Client: A tryptophan stands out in one of the target's loops at this site. The target is a DUF3293 domain-containing protein from Polynucleobacter, and the binder is an 85-residue minibinder.

Target: MNFQRIYQKAHYSVLVPSVSGQDIELGFRIDESNQQIEELLTKHQRSTACFITASNPNGQRIDEQKNEARMKELETFIQEKQLPYYFGQGGDPKGAWIEKSLLVVGIELGDADQLARHFEQNAIVWLQRGLAPALRWYI

Starting binder: MTEEEREERRAEEMLRLMARRRRELREEFGRPITLFELMAVIADEIETEEEIVAQKRAAEIMEAALDEAGGDQAAFVAYLDELDQ

The predicted pose of the binder on its target:
């Protein structure tokens, strides 16, 4: 079994508000180029983003109230940095397991690394203009 | 047996499969795998609509068990180990 192949099959998505007032689901996959991600980065005039959760530290499911508090802490940090962000989720290809996440546009890599380590995340998805979404590991 | 009873039986069978696969993958890779990783592996191994429904129901049951344990990881791991018998 190869973990890279497992994560390549996972489904990631973000909800992007539209002018109609309806949220549009923007889906992406590891190692698969995505024009909608490129357009989102261009819209914000940024070249990078990270897809990150504060939930389930060390990959271990914890109680939902604790996950909610951790996600609010993450959101507060991003708001203090005045970065654009979107609510998202990652999960298995059949939709049985969903992990709430944020797509944070224009975050510097060092800040993304600091957040991932603070929230004890095994990996984040790093997005760069011109490159496919990539896992960035901390273990 | 009612359809509801058949669905619950399939969900219980799926829970035992998940517990077994979790142990097997931990042994293979030398680290605890995450629930995200486990669910992705299970999703790759199942094919029928009945299995997909069972996976979703099993995931709900696991979440309820963890919530009942108050987020106690040791109690949750013990629950999974008991299913693996």

How do they meet?

Consultant: That tryptophan, Trp97, lies against the binder's second and third helices. The binder's Phe36 nestles by the target's Tyr7, Ala10, Tyr12, Gly90 and Gly91. Its first helix meets the target's N-terminus, and its last two reach Arg61. All structures and binding effects here come from computation, with no measurement behind them.

Client: The first round makes two swaps in the binder, A59V+Q73E, in helices three and four. What happens?

Consultant: The pair is predicted to bind better and becomes the running best. Ala59 only grazed the target's Ala96, whereas the larger valine rests against it. Glu73 keeps glutamine's contacts with the target's Gln60 and Arg61 and adds a backbone-to-backbone hydrogen bond to Arg61. The binder's Gly71 also bonds to that arginine. Either swap could be responsible.

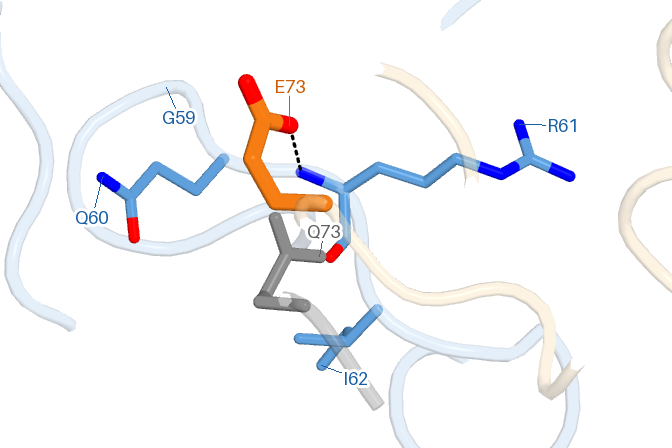
Q73E by the target's Gly59, Gln60, Arg61 and Ile62, with the old side chain gray, the new one orange and target residues blue. Here and below, any dashes link polar atoms that lie close in one sampled model; the discussion ignores those that don't recur across predictions.

Client: What about E28R, in the first helix?

Consultant: It is predicted to bind much worse. Glu28 brushed the target's Met1, while arginine finds no lasting partner, and nearby binder residues lose hold of Met1 and Ile6. A positive charge may be unwelcome beside the target's positively charged amino terminus.

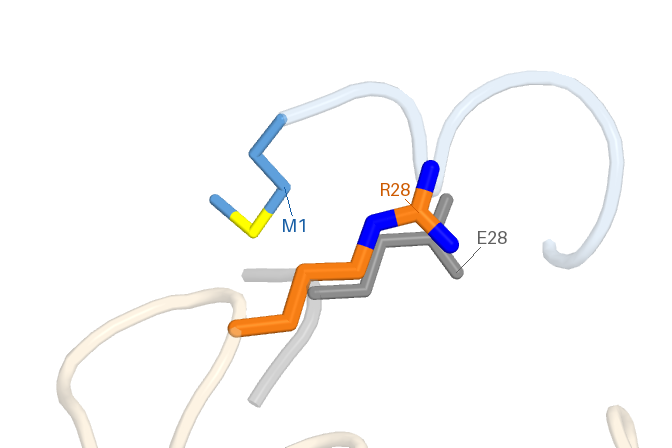
E28R near the target's Met1.

Client: And A43G, in the second helix?

Consultant: This one is predicted to bind better, so it joins the running best. Glycine gives up alanine's packing against the target's Asp92, Pro93 and Lys94 but keeps the backbone hydrogen bond to Lys94. Meanwhile the binder's Phe36, Ala40 and Ile46 gain contact with the target's Glu99, Ala10 and Lys94, respectively. Removing the methyl group may let the helix settle more snugly.

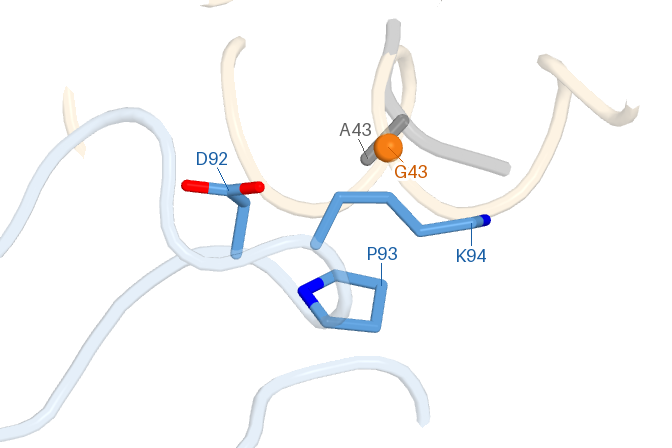
A43G beside the target's Asp92, Pro93 and Lys94.

Client: How does I46E+Q55M fare, in a loop and the third helix?

Consultant: Predicted binding is about the same, so neither swap is kept. Glu46 retains the backbone hydrogen bond to the target's Lys94 but loses isoleucine's packing there. Met55 touches the target's Asp92 as well as Ala96, which glutamine already reached. The loss and gain may cancel, or both may matter little.

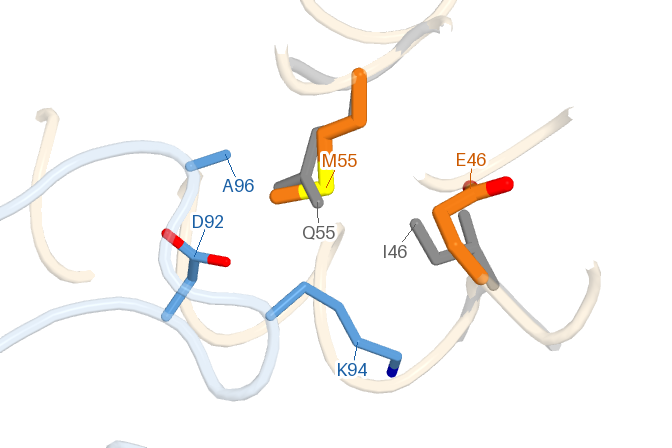
Q55M and I46E with the target's Asp92, Lys94 and Ala96.

Client: What does E28D+F36M do?

Consultant: It is predicted to bind worse. In the running best, Glu28 hydrogen-bonds to the backbone of the target's Met1, and the shorter aspartate does not. Met36 still meets the target's Tyr7, Gly90, Gly91 and Trp97 but misses Ala10, Tyr12 and Glu99. A flexible chain probably fills this hollow less well than a flat ring, though the swaps aren't separated.

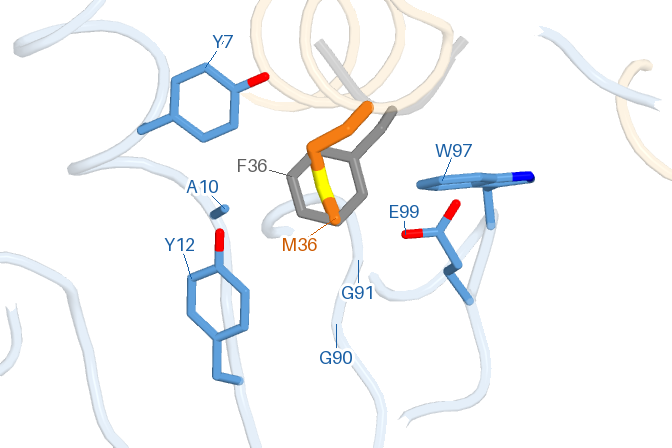
F36M among the target's Tyr7, Ala10, Tyr12, Gly90, Gly91, Trp97 and Glu99.

Client: And R31M+F36L?

Consultant: That design is predicted to bind much worse. In the loop after the first helix, Met31 keeps arginine's contact with the target's Phe3 and adds Trp137. Leu36 loses the target's Tyr7 and Glu99. Being hydrophobic may not be enough at position 36, although Met31 could share the blame.

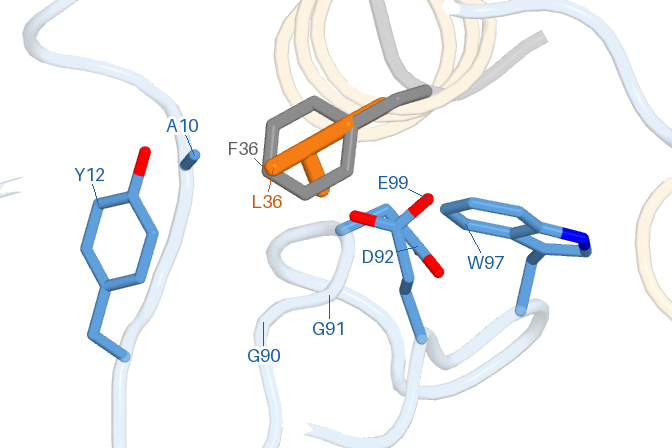
F36L among the target's Ala10, Tyr12, Gly90, Gly91, Asp92, Trp97 and Glu99.

Client: Next comes A40L+E73L, in helices two and four.

Consultant: Together they are predicted to bind much worse. Ala40 touched only the target's Ala10, while leucine also reaches Ile6, Tyr7 and Asp92. Yet the binder's Phe36 loses Ala10, Tyr12 and Glu99, as though the added bulk pushes it out. Leu73 stays against the target's Gln60 but forfeits the hydrogen bonds to Arg61.

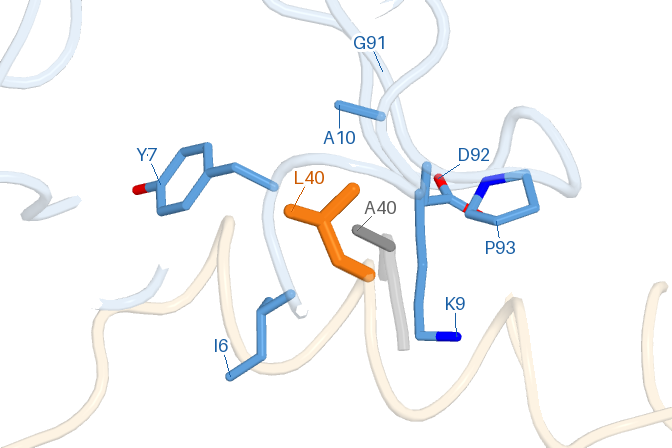
A40L with the target's Ile6, Tyr7, Lys9, Ala10, Gly91, Asp92 and Pro93.

Client: What of M39H, in the second helix?

Consultant: Binding is predicted to be essentially unchanged, and methionine stays. Histidine lies against the target's Trp97 just as methionine did. Elsewhere, the binder's Gln55 gains a hydrogen bond to Asp92 and its Asp67 a salt bridge to Arg61, with no net benefit.

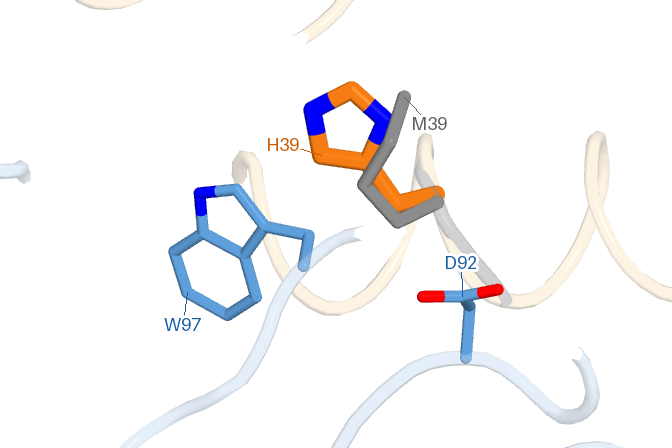
M39H beside the target's Asp92 and Trp97.

Client: How about M39F+K56R?

Consultant: These are predicted to bind worse. Phe39 adds the target's Asp92 to its Trp97 contact, but the binder's Phe36 and Glu63 both lose their hold on Trp97. In the third helix, Arg56 gives up lysine's contact with the target's Ala96 and only skims Lys94, and Val59 loses Ala96 too. The larger ring may be crowding the tryptophan's loop.

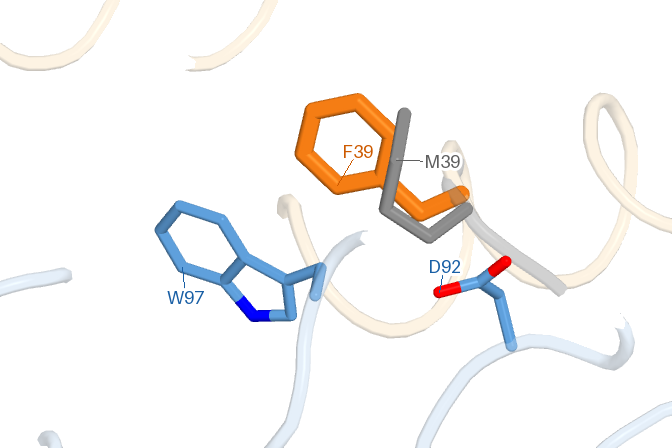
M39F beside the target's Asp92 and Trp97.

Client: What follows from I33L+F36K?

Consultant: The variant is predicted to bind much worse, and it has no reliable placement on the target. Before, the binder's loop residue Ile33 leaned on the target's Phe3, and Phe36 filled the aromatic-lined hollow. Burying a charged lysine there is the likelier problem, but Leu33 isn't cleared.

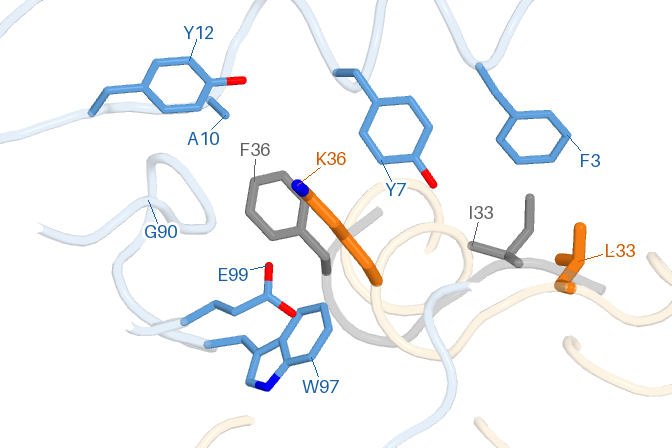
F36K and I33L with the target's Phe3, Tyr7, Ala10, Tyr12, Gly90, Trp97 and Glu99.

Client: And F29R+Q55M?

Consultant: Again the design is predicted to bind much worse, with no trustworthy bound arrangement. Phe29, in the first helix, covered the target's Met1, Asn2, Phe3 and Ile6, a largely greasy patch ill suited to a charge. Met55 was tolerated earlier alongside Glu46, so suspicion falls on the arginine.

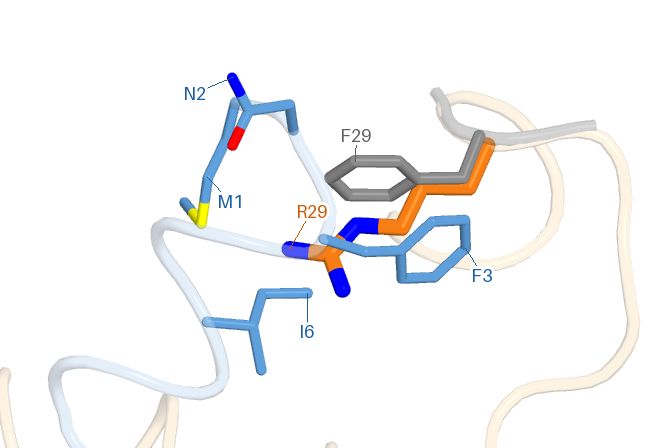
F29R, laid onto the earlier design's pose, with the target's Met1, Asn2, Phe3 and Ile6.

Client: What does K56R do alone?

Consultant: It is predicted to bind about as well as the running best and isn't adopted. Lysine rested on the target's Ala96, while arginine makes only glancing contact with Lys94 and Ala96. That points to Phe39 as the main trouble in M39F+K56R.

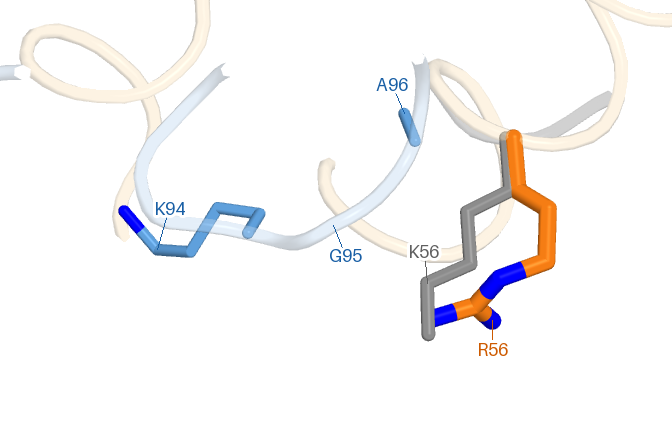
K56R near the target's Lys94, Gly95 and Ala96.

Client: What about E28N+Q55H?

Consultant: No real change in binding is predicted, so the running best stands. Asn28 drops the hydrogen bond to the target's Met1, and His55 takes over glutamine's contact with Ala96. That bond therefore looks dispensable, which suggests Arg28's penalty came from its charge or size.

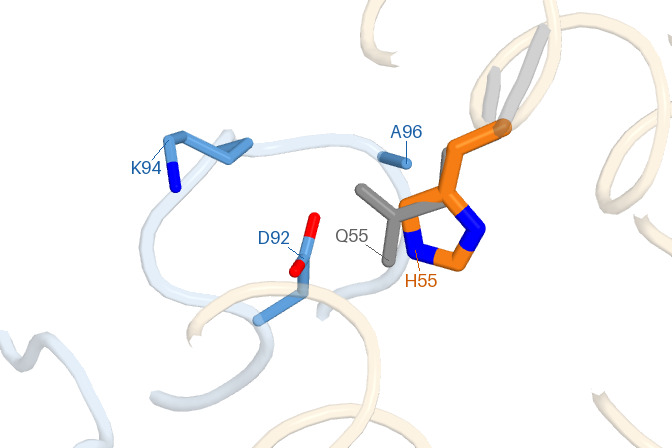
Q55H near the target's Asp92, Lys94 and Ala96.

Client: And F29V+L66Y, in helices one and three?

Consultant: Predicted binding stays roughly level, and neither is carried forward. Val29 keeps only the target's Phe3, though the binder's Leu25 now covers Met1. Tyr66 lies against the target's Arg61, as leucine did, and hydrogen-bonds to its backbone, while the binder's Gly71 and Glu73 lose backbone bonds there. A smaller hydrophobic residue seems tolerable at 29, at least in this pairing.

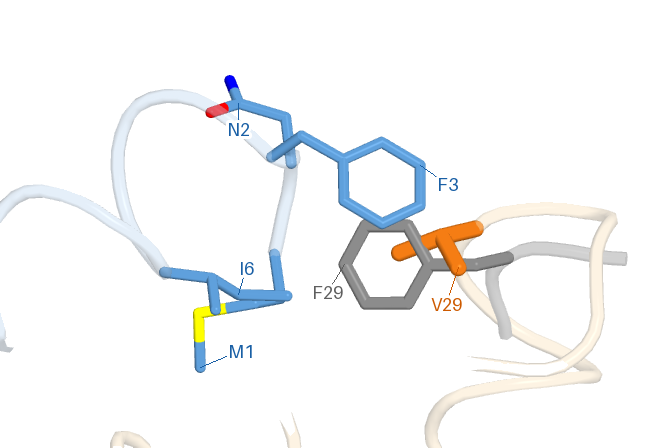
F29V with the target's Met1, Asn2, Phe3 and Ile6.

Client: How does E63P fare, within the third helix?

Consultant: It is predicted to bind worse. Glutamate formed a salt bridge with the target's Arg61 and a hydrogen bond with Trp97, whereas proline merely touches Arg61. Backbone bonds from the binder's Gly71 and Glu73 to Arg61 also disappear. Both the lost charge and proline's tendency to distort helices could contribute.

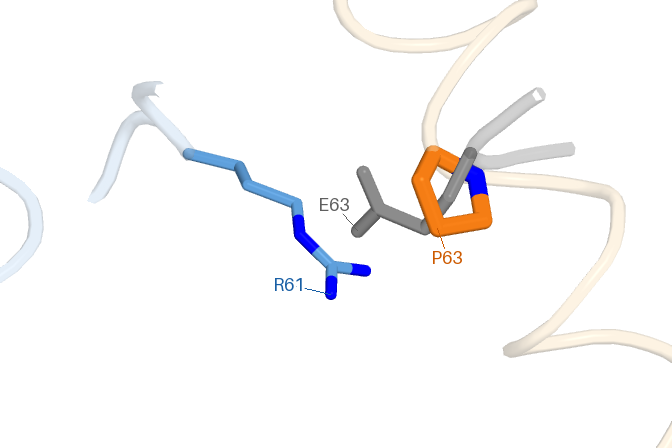
E63P beside the target's Arg61, with the old binder laid onto the new pose.

Client: What happens with E28R+E73L?

Consultant: The combination is predicted to bind much worse. Arg28 trades the hydrogen bond to the target's Met1 for a faint touch, and Leu73 keeps Gln60 but again loses the bonds to Arg61. The binder's Phe36 shifts from Tyr12 and Gly90 toward Ile6 and Asp92. Since Arg28 was already costly alone, leucine's share is unclear.

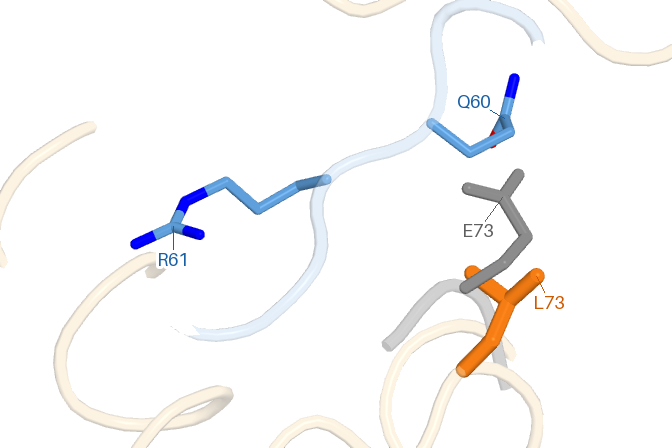
E73L by the target's Gln60 and Arg61, with the old binder laid onto the new pose.

Client: And F36D by itself?

Consultant: It is predicted to bind much worse, and where the binder would sit becomes uncertain. Aspartate cannot reproduce the ring's broad contact with the target's Tyr7, Tyr12 and Trp97, and it would bring a negative charge near Glu99. This isolates position 36 as important.

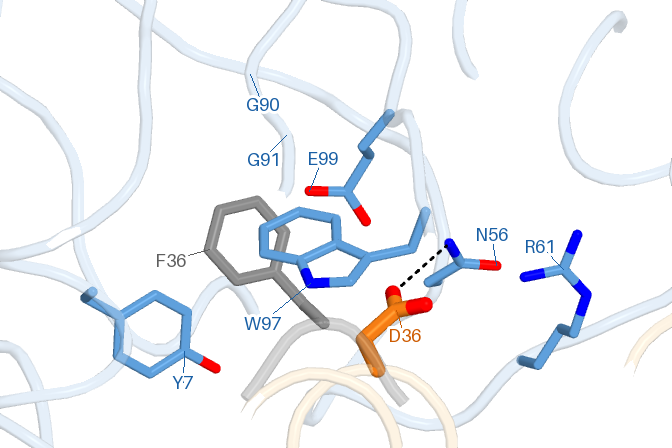
F36D with the target's Tyr7, Asn56, Arg61, Gly90, Gly91, Trp97 and Glu99.

Client: What about I33W?

Consultant: Tryptophan there is predicted to bind much worse. Isoleucine's contact with the target's Phe3 goes, and the big ring finds no steady replacement. The binder's Gly71 and Glu73 also lose their hydrogen bonds to Arg61, so the bulk may shift the whole binder.

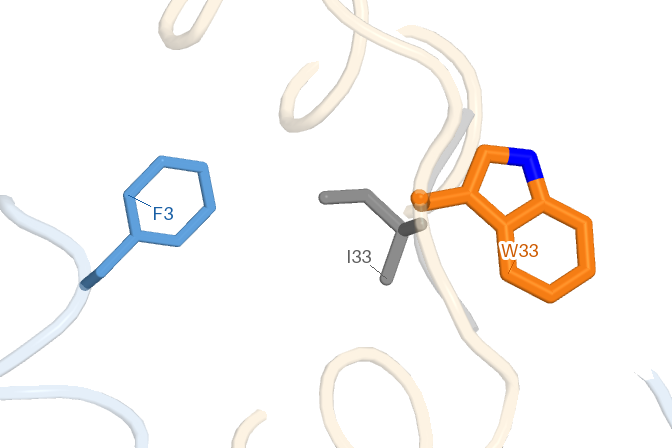
I33W near the target's Phe3.

Client: And A40M+F76W, in helices two and four?

Consultant: This pair is predicted to bind much worse. Met40 reaches beyond the target's Ala10 to Ile6, Gly91 and Asp92, and Trp76 adds Trp97 to phenylalanine's contact with Arg61. But the binder's Phe36 loses Ala10, Tyr12 and Gly90. The resemblance to Leu40 suggests crowding at position 40, although neither enlargement appears alone.

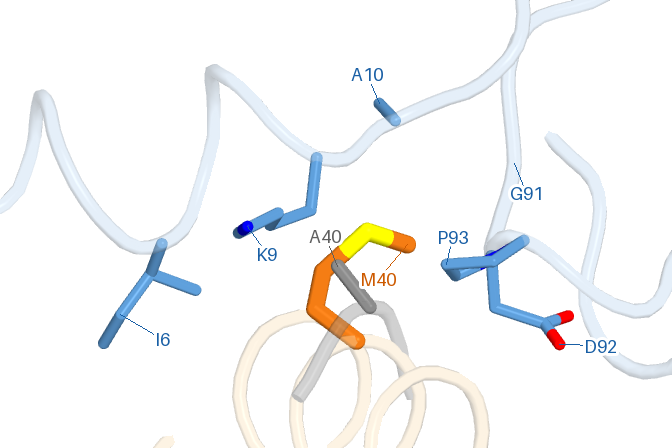
A40M with the target's Ile6, Lys9, Ala10, Gly91, Asp92 and Pro93.

Client: Which design comes out best overall?

Consultant: The one carrying A59V+Q73E+A43G. It is predicted to bind much better than the start, with a confidently modelled interface.

Final binder: MTEEEREERRAEEMLRLMARRRRELREEFGRPITLFELMAVIGDEIETEEEIVAQKRAVEIMEAALDEAGGDEAAFVAYLDELDQ

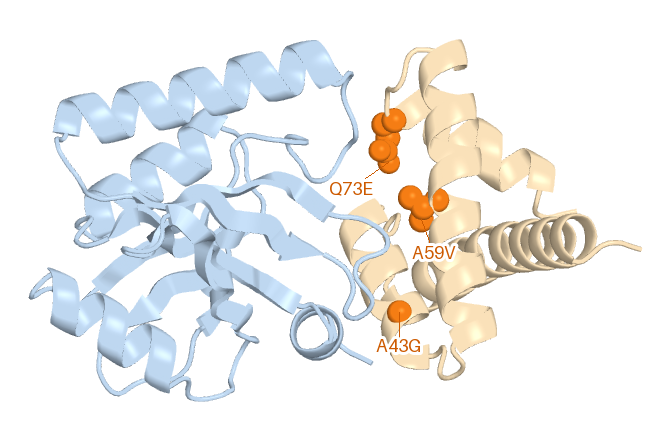
The whole final complex, with the target pale blue, the binder pale orange and side chains that differ from the start as orange spheres.

Client: So what does this target want from a binder?

Consultant: The predictions favor phenylalanine at binder position 36, in the hollow bounded by the target's Tyr7, Tyr12, Gly90, Gly91 and Trp97. They favor small neighbors along that helix, alanine at 40 and glycine at 43, with methionine or histidine at 39. The target's N-terminal patch around Phe3 suits a hydrophobic residue at 29 and isoleucine at 33.

Around the target's Arg61, they favor glutamate at 63 for a salt bridge, with backbone hydrogen bonds from Gly71 and Glu73. Val59, against the target's Ala96 and Trp97, arrived with Glu73 and shares its credit. Positions 55 and 56 look more forgiving.

They disfavor charge at 36, arginine at 28, tryptophan at 33 and proline at 63, and probably arginine at 29, phenylalanine at 39 and bulk at 40. Extra contacts bring no predicted reward when they come with Phe36 losing its seat.